# Heavy- and light-chain mutations in an antibody Fv against catechol 2,3-dioxygenase

Target, catechol 2,3-dioxygenase: MNITHASFVTLPVADQDRALRFYTEVLGFEVTADLDMPQGRWLQVAPKGAQTVFTLSGPGMGRGSGGVPREGGAEPGTTRGIMLVTTDVDADCERLAQAGVSVQGPDDLPWGRMAGFQDPDGNGLMLLTEAAQ

Starting binder, heavy chain then light chain, each numbered sequentially as shown: VH: EVQLQESGPSLVKPSQTLSLTCSVTGDSIIFGVLSWIRKFPGNKLEYMGYILFFGITVYHPSLKSRISITRDTSKNQYYLQLNSVTTEDTATYYCARLGRDYWGQGTSVTVSS VL: DIVLTQSPATLSVTPGDSVSLSCRASQSLGNRLHWYQQKSHESPRLLIKYASELLSGIPSRFSGSGSGTDFTLSINSVETEDFGMYFCQQMYSSLLTFGGGTKLEIK

In silico complex, binder last:
Amino acid sequence: MNITHASFVTLPVADQDRALRFYTEVLGFEVTADLDMPQGRWLQVAPKGAQTVFTLSGPGMGRGSGGVPREGGAEPGTTRGIMLVTTDVDADCERLAQAGVSVQGPDDLPWGRMAGFQDPDGNGLMLLTEAAQ
Amino acid sequence: EVQLQESGPSLVKPSQTLSLTCSVTGDSIIFGVLSWIRKFPGNKLEYMGYILFFGITVYHPSLKSRISITRDTSKNQYYLQLNSVTTEDTATYYCARLGRDYWGQGTSVTVSS
Amino acid sequence: DIVLTQSPATLSVTPGDSVSLSCRASQSLGNRLHWYQQKSHESPRLLIKYASELLSGIPSRFSGSGSGTDFTLSINSVETEDFGMYFCQQMYSSLLTFGGGTKLEIK
Repeated sequence: MNITHASFVTLPVADQDRALRFYTEVLGFEVTADLDMPQGRWLQVAPKGAQTVFTLSGPGMGRGSGGVPREGGAEPGTTRGIMLVTTDVDADCERLAQAGVSVQGPDDLPWGRMAGFQDPDGNGLMLLTEAAQ
Repeated sequence: EVQLQESGPSLVKPSQTLSLTCSVTGDSIIFGVLSWIRKFPGNKLEYMGYILFFGITVYHPSLKSRISITRDTSKNQYYLQLNSVTTEDTATYYCARLGRDYWGQGTSVTVSS
Repeated sequence: DIVLTQSPATLSVTPGDSVSLSCRASQSLGNRLHWYQQKSHESPRLLIKYASELLSGIPSRFSGSGSGTDFTLSINSVETEDFGMYFCQQMYSSLLTFGGGTKLEIK
């Protein structure tokens, strides 16, 4: 097998501009792509220097000509299981709270110190400062 | 203020299933990690297991065949189910948030015919 | 399973005495050991996390030390509200375990 890395993960969002503001202004991600495509806006963000990026996928569900849905699009806010490594989960949680984001945690767990929150569309994101050693 | 409260029967007959509910107020459980812990007569604590935000569970090996920990995020509740109970399951049962010092008040359960 | 052995099982003291409670692990935990207090008719209360980190609101007469396999909870000048059970708990393995407990009682 010659796989080297994951290219992107999709985050379904109802409003791409609102999501873009959250990921760039609150989370500090960079825009890695913002293109007008025939099928809709192709919008990607990532932490600086990250190899894997996040596609902020808009509501059209990939609809084709005549409004017929293409293959099953995801409902906005349905992504879960995104774990973001941070060097300081406590500072990040303070920043999120200052931005009006409800944060659960941080909690001390066997694999590290972890917190969770949702983006404006309800997608679940987690922060992890990994355990020492 | 986050609060946890256990509820369920105080008396269960041998061979029946013990079912307990942990109700959480003051915070959402979406990203919470919740534990069930019990204290036996004689002041011994047992970590029964816990449930992660993905629904992944970790159970004490001695309970693995009989225990189920589940949750309902829309009701903000966690559940413990312990099958085929015996008198040795008589204990005070606690729900607690793993990694934070949030505990329910405990509920006493007696298994007796 | 990681086994935590607490000693002594019971410690009888007079208020004002200073005491040390032992917790020994069956394998190295680094510093991933926590101490809980449980008074009669109360839920457990976290005193110390990561062997030596005293939680906010816990009296400074409590302290923790140790790493690896040997851990100690110390109480300088025991007060009447300190009597009860003390448990260590490891957070090294995903299969969490408690020690057998030490009962601190009035002499």

Everything reported here, structures and effects alike, is computed by a structural model; it is likely to hold but has not been verified by experiment.

## The tip of CDR-H3 and the CDR-H2 loop

The first trial combines heavy R100K in CDR-H3 with light G30E in CDR-L1. According to the prediction, this pair makes the binder no better or worse at holding the target, and the parent sequence stays as it is. Heavy R100 hydrogen-bonds through its side chain to the backbone of target G105. K100 reaches the backbone of P106 instead and rests against G105 and D107. Light G30 has no lasting contact, and E30 only comes near Q133. Lysine probably substitutes well because it keeps the positive charge beside D107.

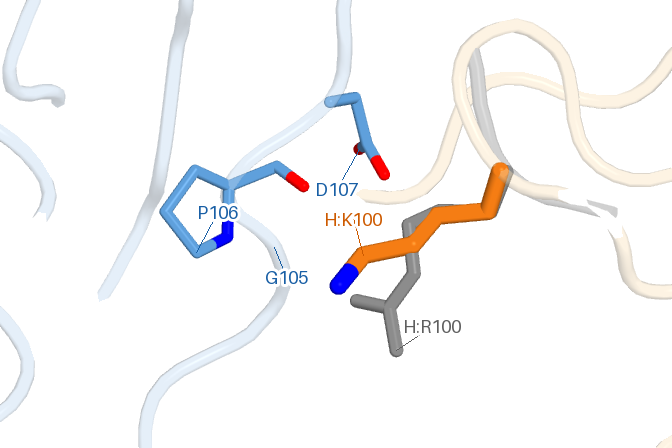
Heavy R100K near target residues G105, P106 and D107, with the old side chain in gray, the new one in orange and the target in blue. Only one of the repeated predictions is pictured each time, with dashes for its possible hydrogen bonds; a bond that most other predictions lack is treated as absent in the text.

The second trial pairs heavy F53R in CDR-H2 with heavy R100V in CDR-H3. With these mutations, the binder is predicted to hold the target far less firmly, so neither is kept. In the parent sequence, heavy F53 lies against the target's M83, M114 and M126, while R100 bonds to the backbone of G105. With both replaced, the model no longer places the binder reliably, so there are no new contacts to interpret. A likely problem is the charge that arginine brings to a greasy patch of methionines, though the pair doesn't separate that from the loss of R100.

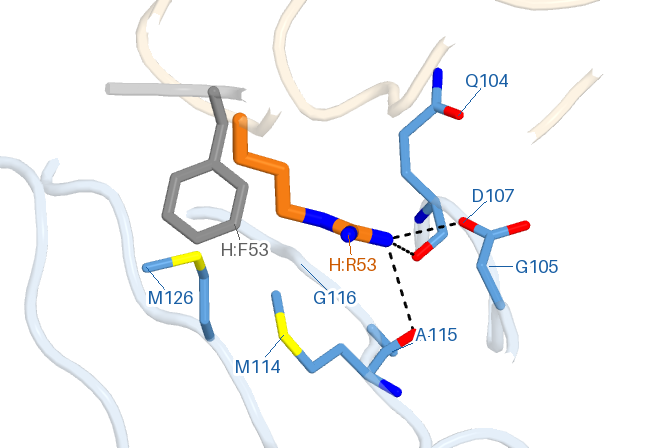
Heavy F53R, shown with target residues Q104, G105, D107, M114, A115, G116 and M126.

The third trial changes two neighbors in CDR-H2, heavy F53Y and heavy F54D. The pair is expected to improve binding, and both mutations are carried into the new parent sequence. Y53 keeps the aromatic contact with target M83, M114 and M126. F54 had been lying against R80, G81 and M126, and D54 gives that up without gaining a lasting contact. The contacts therefore don't explain the gain. It may be that an exposed phenylalanine at position 54 was worth little, but the two mutations were not tested apart.

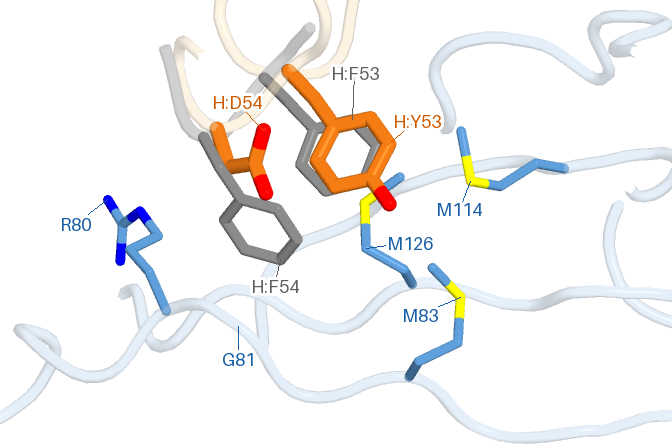
Heavy F53Y and F54D, with target residues R80, G81, M83, M114 and M126.

## Where CDR-H3 meets CDR-L3

This trial joins heavy L98F in CDR-H3 to light S93N in CDR-L3. For the binder carrying both, the predicted association with the target is strongly disfavored relative to the parent sequence, which is retained. Heavy L98 sits on target L109, and light S93 just grazes P110. After the change, the model finds no dependable placement for the binder. Phenylalanine is as greasy as leucine but larger, so crowding is a plausible cause, although light S93N changes at the same time.

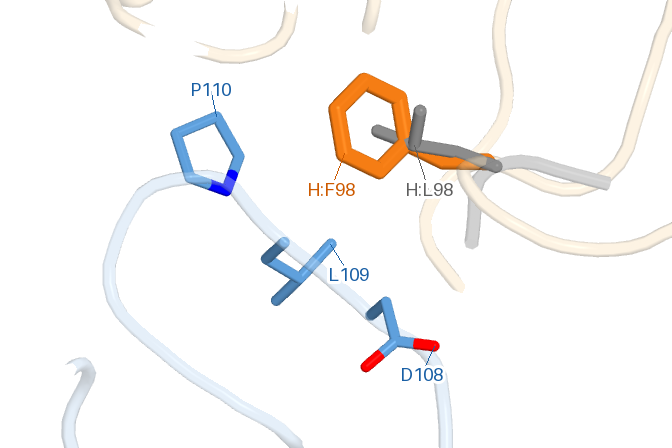
Heavy L98F beside target residues D108, L109 and P110.

Heavy Y50L, in CDR-H2, is tried alone. Predicted affinity annotation (heavy Y50L): decline from the parent sequence, which therefore stands. Heavy Y50 makes only light contact with target P110 and W111, and L50 makes no lasting contact with either. Leucine is still hydrophobic, so the loss probably reflects the missing aromatic ring, which suits a neighbor like W111.

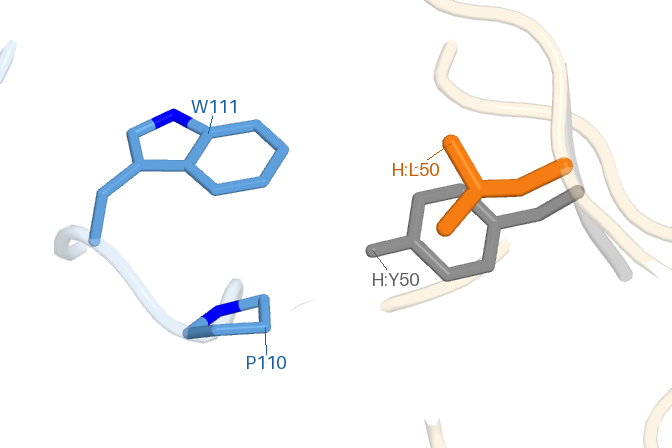
Heavy Y50L and the target residues P110 and W111.

Position 98 changes again, now as heavy L98H with light S93T. Computed scoring of this pair against the target places it below the parent sequence, and neither mutation is kept. H98 still rests on target L109 and even adds a side-chain hydrogen bond to the backbone of D108. Light T93 grazes P110 much as S93 did. Elsewhere, heavy I30 gains a backbone hydrogen bond to Q104, V33 touches D107 and L52 touches L109. Against that, heavy G99 loses its backbone-to-backbone hydrogen bond with D108, and heavy R100 no longer lies against D107. One reading is that a polar ring at position 98 costs more in its surroundings than its own new bond returns.

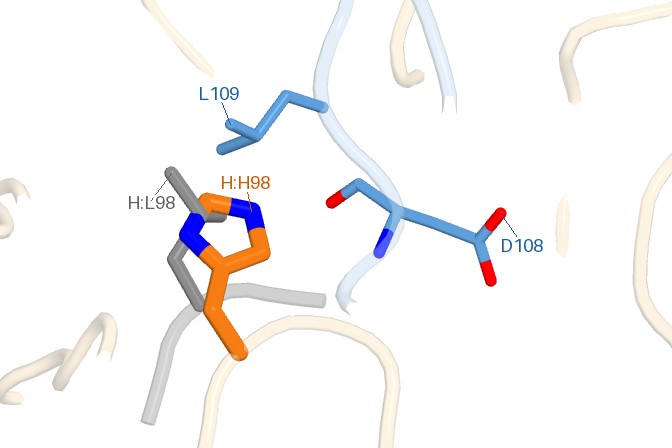
Heavy L98H with target residues D108 and L109.

The following trial combines heavy S28R in CDR-H1 with light M91Q in CDR-L3. According to the prediction, the two together make the binder much worse at holding the target, and the parent sequence is unchanged. Heavy S28 sits at the edge of target Q104, whereas light M91 is in fuller contact with L109 and P110. Neither replacement can be placed with any assurance. Swapping methionine for polar glutamine probably weakens a hydrophobic contact, but the bulky charge at heavy position 28 could be equally to blame.

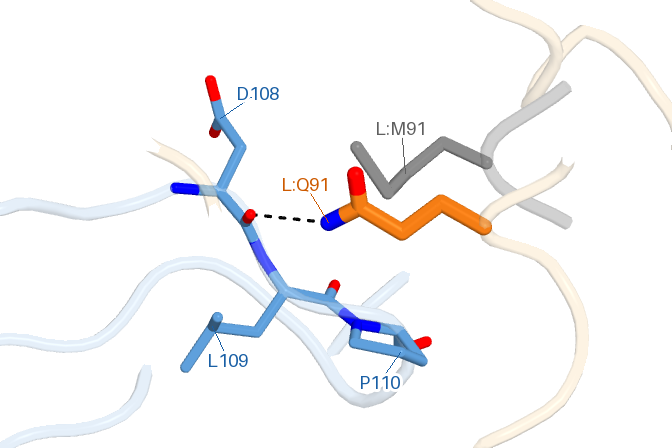
Light M91Q near target residues D108, L109 and P110.

Heavy L98D puts a negative charge at the CDR-H3 position that faces target L109. With this single mutation, the binder is predicted to hold the target far less firmly, and it is not carried forward. L98 rests on L109 in the parent sequence, while the modelled position of D98 can't be trusted. The likeliest reason is charge: aspartate is a poor partner for leucine, and the target's own D107 and D108 are close by. Because nothing else changes, this result belongs to position 98 alone.

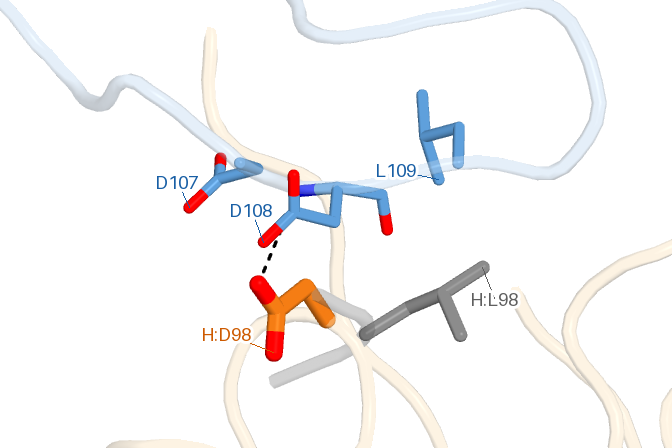
Heavy L98D, shown with target residues D107, D108 and L109.

## Light-chain loops and their heavy-chain neighbors

Two light-chain mutations are made together here, R32N in CDR-L1 and S94I in CDR-L3. The pair is expected to leave binding as is, so the parent sequence remains. Light R32 hydrogen-bonds to the backbone of target P110, and the shorter N32 loses that bond without finding another lasting contact. I94, in turn, settles against P110 and W111, where S94 made only slight contact. The new hydrophobic contact may offset the lost hydrogen bond.

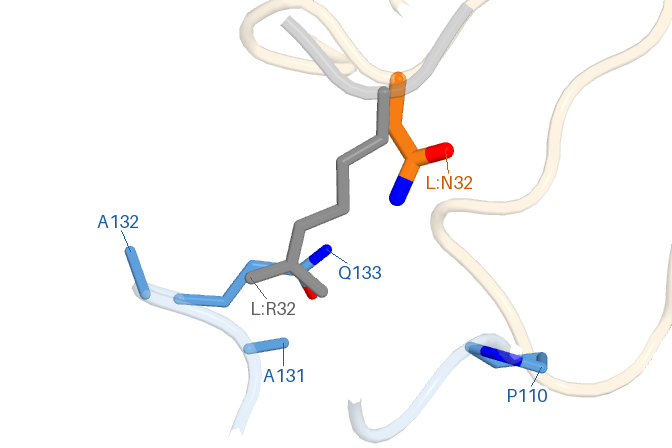
Light R32N with target residues P110, A131, A132 and Q133.

This trial pairs heavy S28W in CDR-H1 with heavy R97D in CDR-H3. For the binder carrying both, the predicted association with the target is heavily disfavored relative to the parent sequence, and both are dropped. Heavy R97 forms a salt bridge with target D107, while S28 only skirts Q104. The model gives no trustworthy placement for W28 or D97. Reversing the charge at position 97 would set one aspartate against another, which is a reasonable explanation, though the large tryptophan may contribute too.

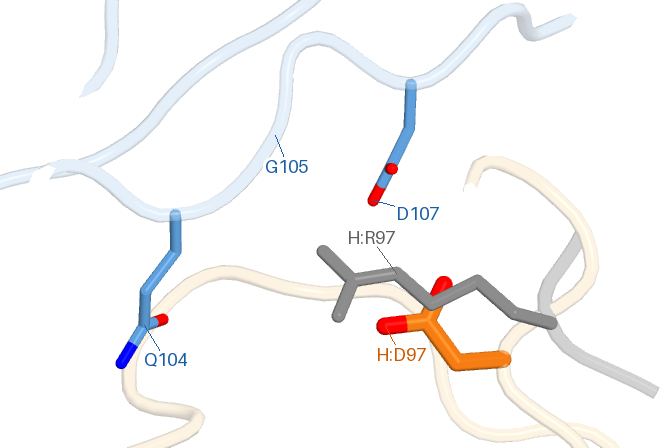
Heavy R97D and the target residues Q104, G105 and D107.

Light S94I returns, this time with light N31D in CDR-L1. Predicted affinity annotation (light N31D + S94I): no departure from the parent sequence, which is kept. Neither N31 nor D31 has a lasting contact with the target. I94 lies against W111, a firmer contact than the slight one S94 makes with P110. That hydrophobic contact evidently brings no visible benefit in this pair, and the contacts don't say why.

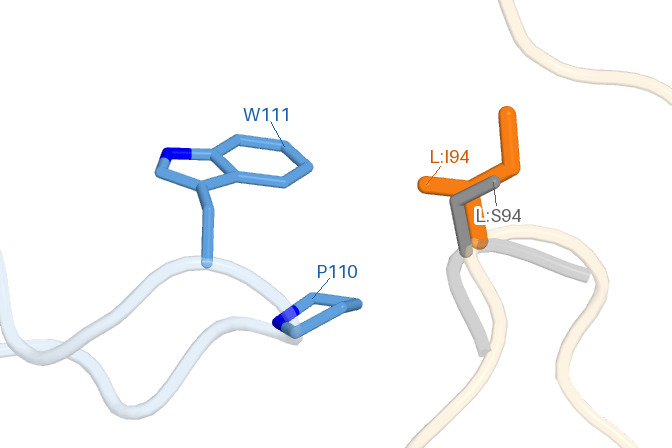
Light S94I beside target residues P110 and W111.

Heavy Y53R and light S94D are introduced together. Computed scoring of the pair against the target places it far below the parent sequence, and neither is kept. Heavy Y53 covers target M83, M114 and M126, and light S94 lightly meets P110. Once both are changed, the binder can't be placed with confidence. As with the earlier arginine at position 53, a charged side chain among methionines is the probable difficulty, but light S94D is not ruled out.

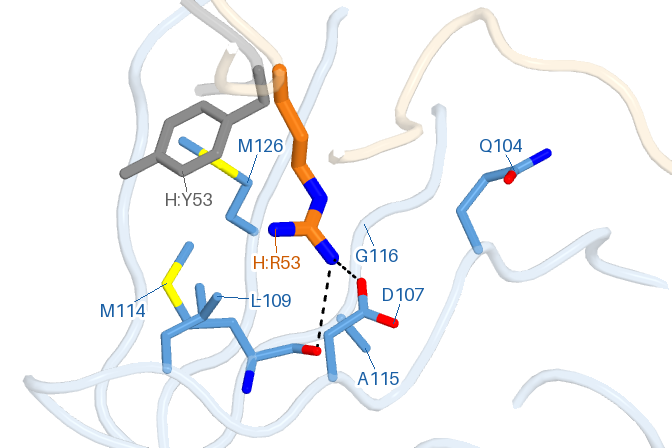
Heavy Y53R, with target residues Q104, D107, L109, M114, A115, G116 and M126.

## CDR-H1 over Q104, and back to CDR-H2

Heavy G32I changes a single CDR-H1 residue. According to the prediction, it makes the binder much better at holding the target, and it joins the parent sequence. The new side chain hardly explains this, since I32 skims target Q104 about as lightly as G32 did. The gains appear at its neighbors: heavy D27 hydrogen-bonds to Q104, S28 bonds to Q104 through its backbone, and I30 lies against Q118. The bulkier isoleucine may help settle the loop into a shape that allows these contacts.

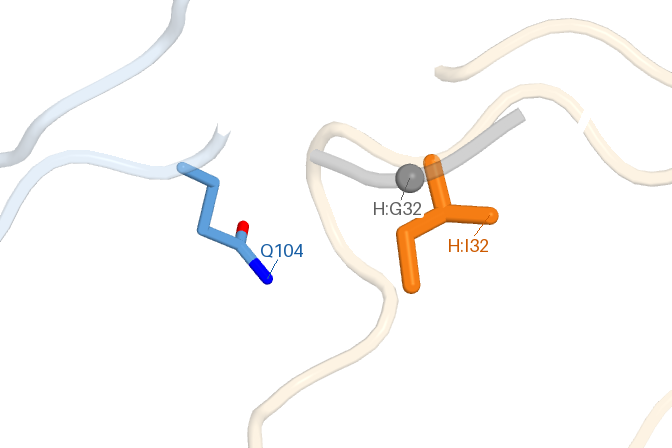
Heavy G32I near target residue Q104.

The next pair is heavy D27E in CDR-H1 and heavy R100P in CDR-H3. With these mutations, the binder is predicted to hold the target less firmly, and the parent sequence stays. E27 loses the hydrogen bond that D27 makes to target Q104 and keeps only a glancing contact. R100 has been bonding to the backbone of G105 and P106 and forming a salt bridge with D107; P100 merely touches D107. The uncharged proline can't replace that salt bridge, which probably accounts for part of the decline.

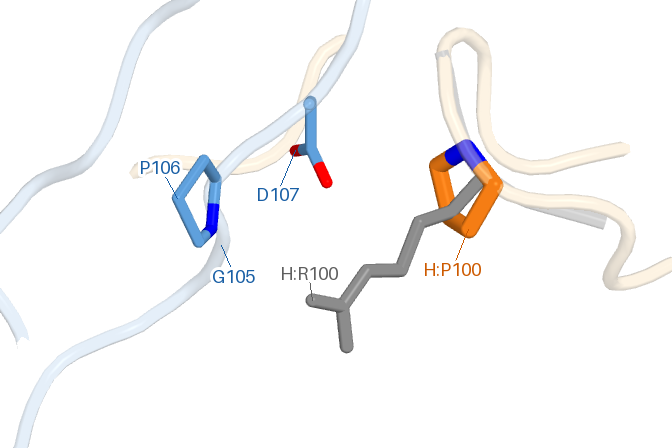
Heavy R100P with target residues G105, P106 and D107.

Heavy D27S in CDR-H1 is combined with heavy L52D in CDR-H2. The pair is expected to improve binding, and both mutations enter the parent sequence. S27 preserves the hydrogen bond to target Q104, consistent with a small polar side chain being enough there. L52 had rested on W111; D52 has no lasting contact, and heavy V33 now meets W111 instead. The contacts don't show which mutation brings the gain.

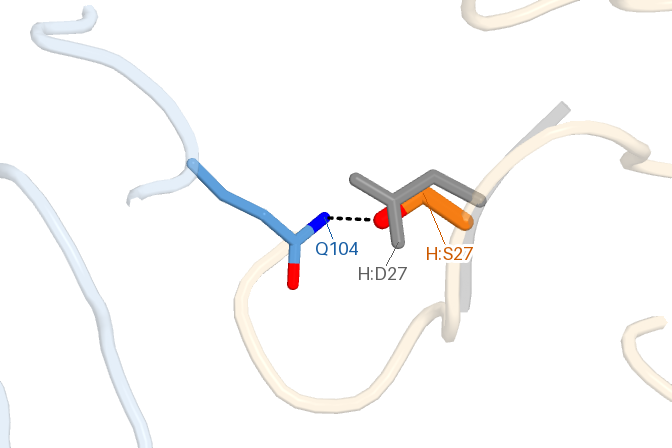
Heavy D27S and the target residue Q104.

Heavy Y53V tests position 53 by itself. For the binder carrying it, the predicted association with the target is disfavored relative to the parent sequence, so Y53 remains. In this parent, Y53 lies over target M83, W111, M114 and M126 and also hydrogen-bonds to W111. V53 keeps only the contact with M126. Valine is probably too small, and lacks the polar group needed for the bond.

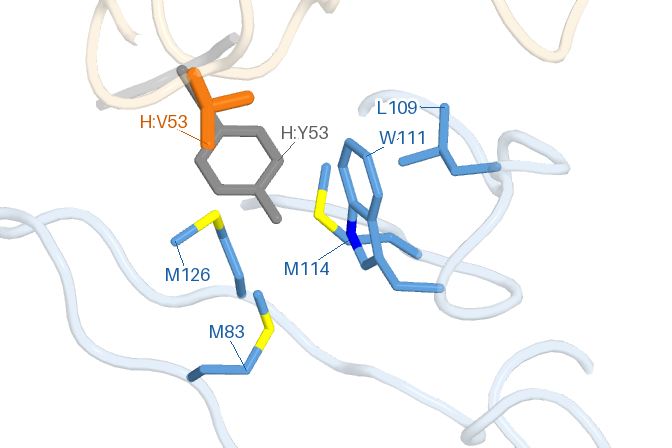
Heavy Y53V, shown with target residues M83, L109, W111, M114 and M126.

The best design overall carries heavy D27S, G32I, L52D, F53Y and F54D, with the light chain unchanged, and is predicted to bind far better than the starting sequence.

Final binder, heavy chain then light chain: VH: EVQLQESGPSLVKPSQTLSLTCSVTGSSIIFIVLSWIRKFPGNKLEYMGYIDYDGITVYHPSLKSRISITRDTSKNQYYLQLNSVTTEDTATYYCARLGRDYWGQGTSVTVSS VL: DIVLTQSPATLSVTPGDSVSLSCRASQSLGNRLHWYQQKSHESPRLLIKYASELLSGIPSRFSGSGSGTDFTLSINSVETEDFGMYFCQQMYSSLLTFGGGTKLEIK

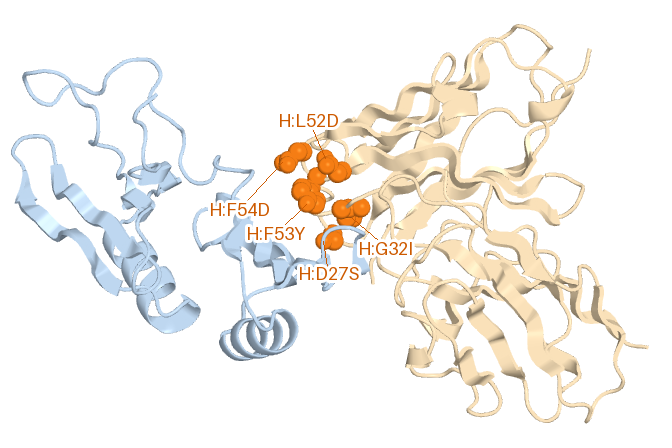
The whole final complex, with the target in pale blue, the binder in pale orange and the side chains that differ from the start as orange spheres.

## What this target wants from a binder

The predictions favor a heavy-chain-led interface with a greasy center and polar or charged contacts around it. At heavy position 53, they favor a tyrosine over the target's methionines and W111. Valine falls short on its own, and arginine appears only in pairs that fail badly. Heavy L98 should stay leucine: aspartate is strongly disfavored alone, and phenylalanine and histidine do poorly in pairs. Heavy Y50 is worth keeping for its aromatic ring.

Around that center, the target's acidic D107 and D108 favor positive partners. Heavy R97 and light K49 fill that role in the final model, and lysine seems acceptable at heavy position 100, where valine and proline occur only in losing pairs. In CDR-H1, isoleucine at position 32 has the clearest support, and a short polar residue at position 27 suits Q104. Large replacements at heavy position 28 are best avoided, though they were never tested alone.

The light chain offers less guidance. M91 is a sensible hydrophobic contact to preserve, while changes at R32 and S94 can be neutral in some pairs. The aspartates at heavy positions 52 and 54 came with gains, but their own share remains unknown.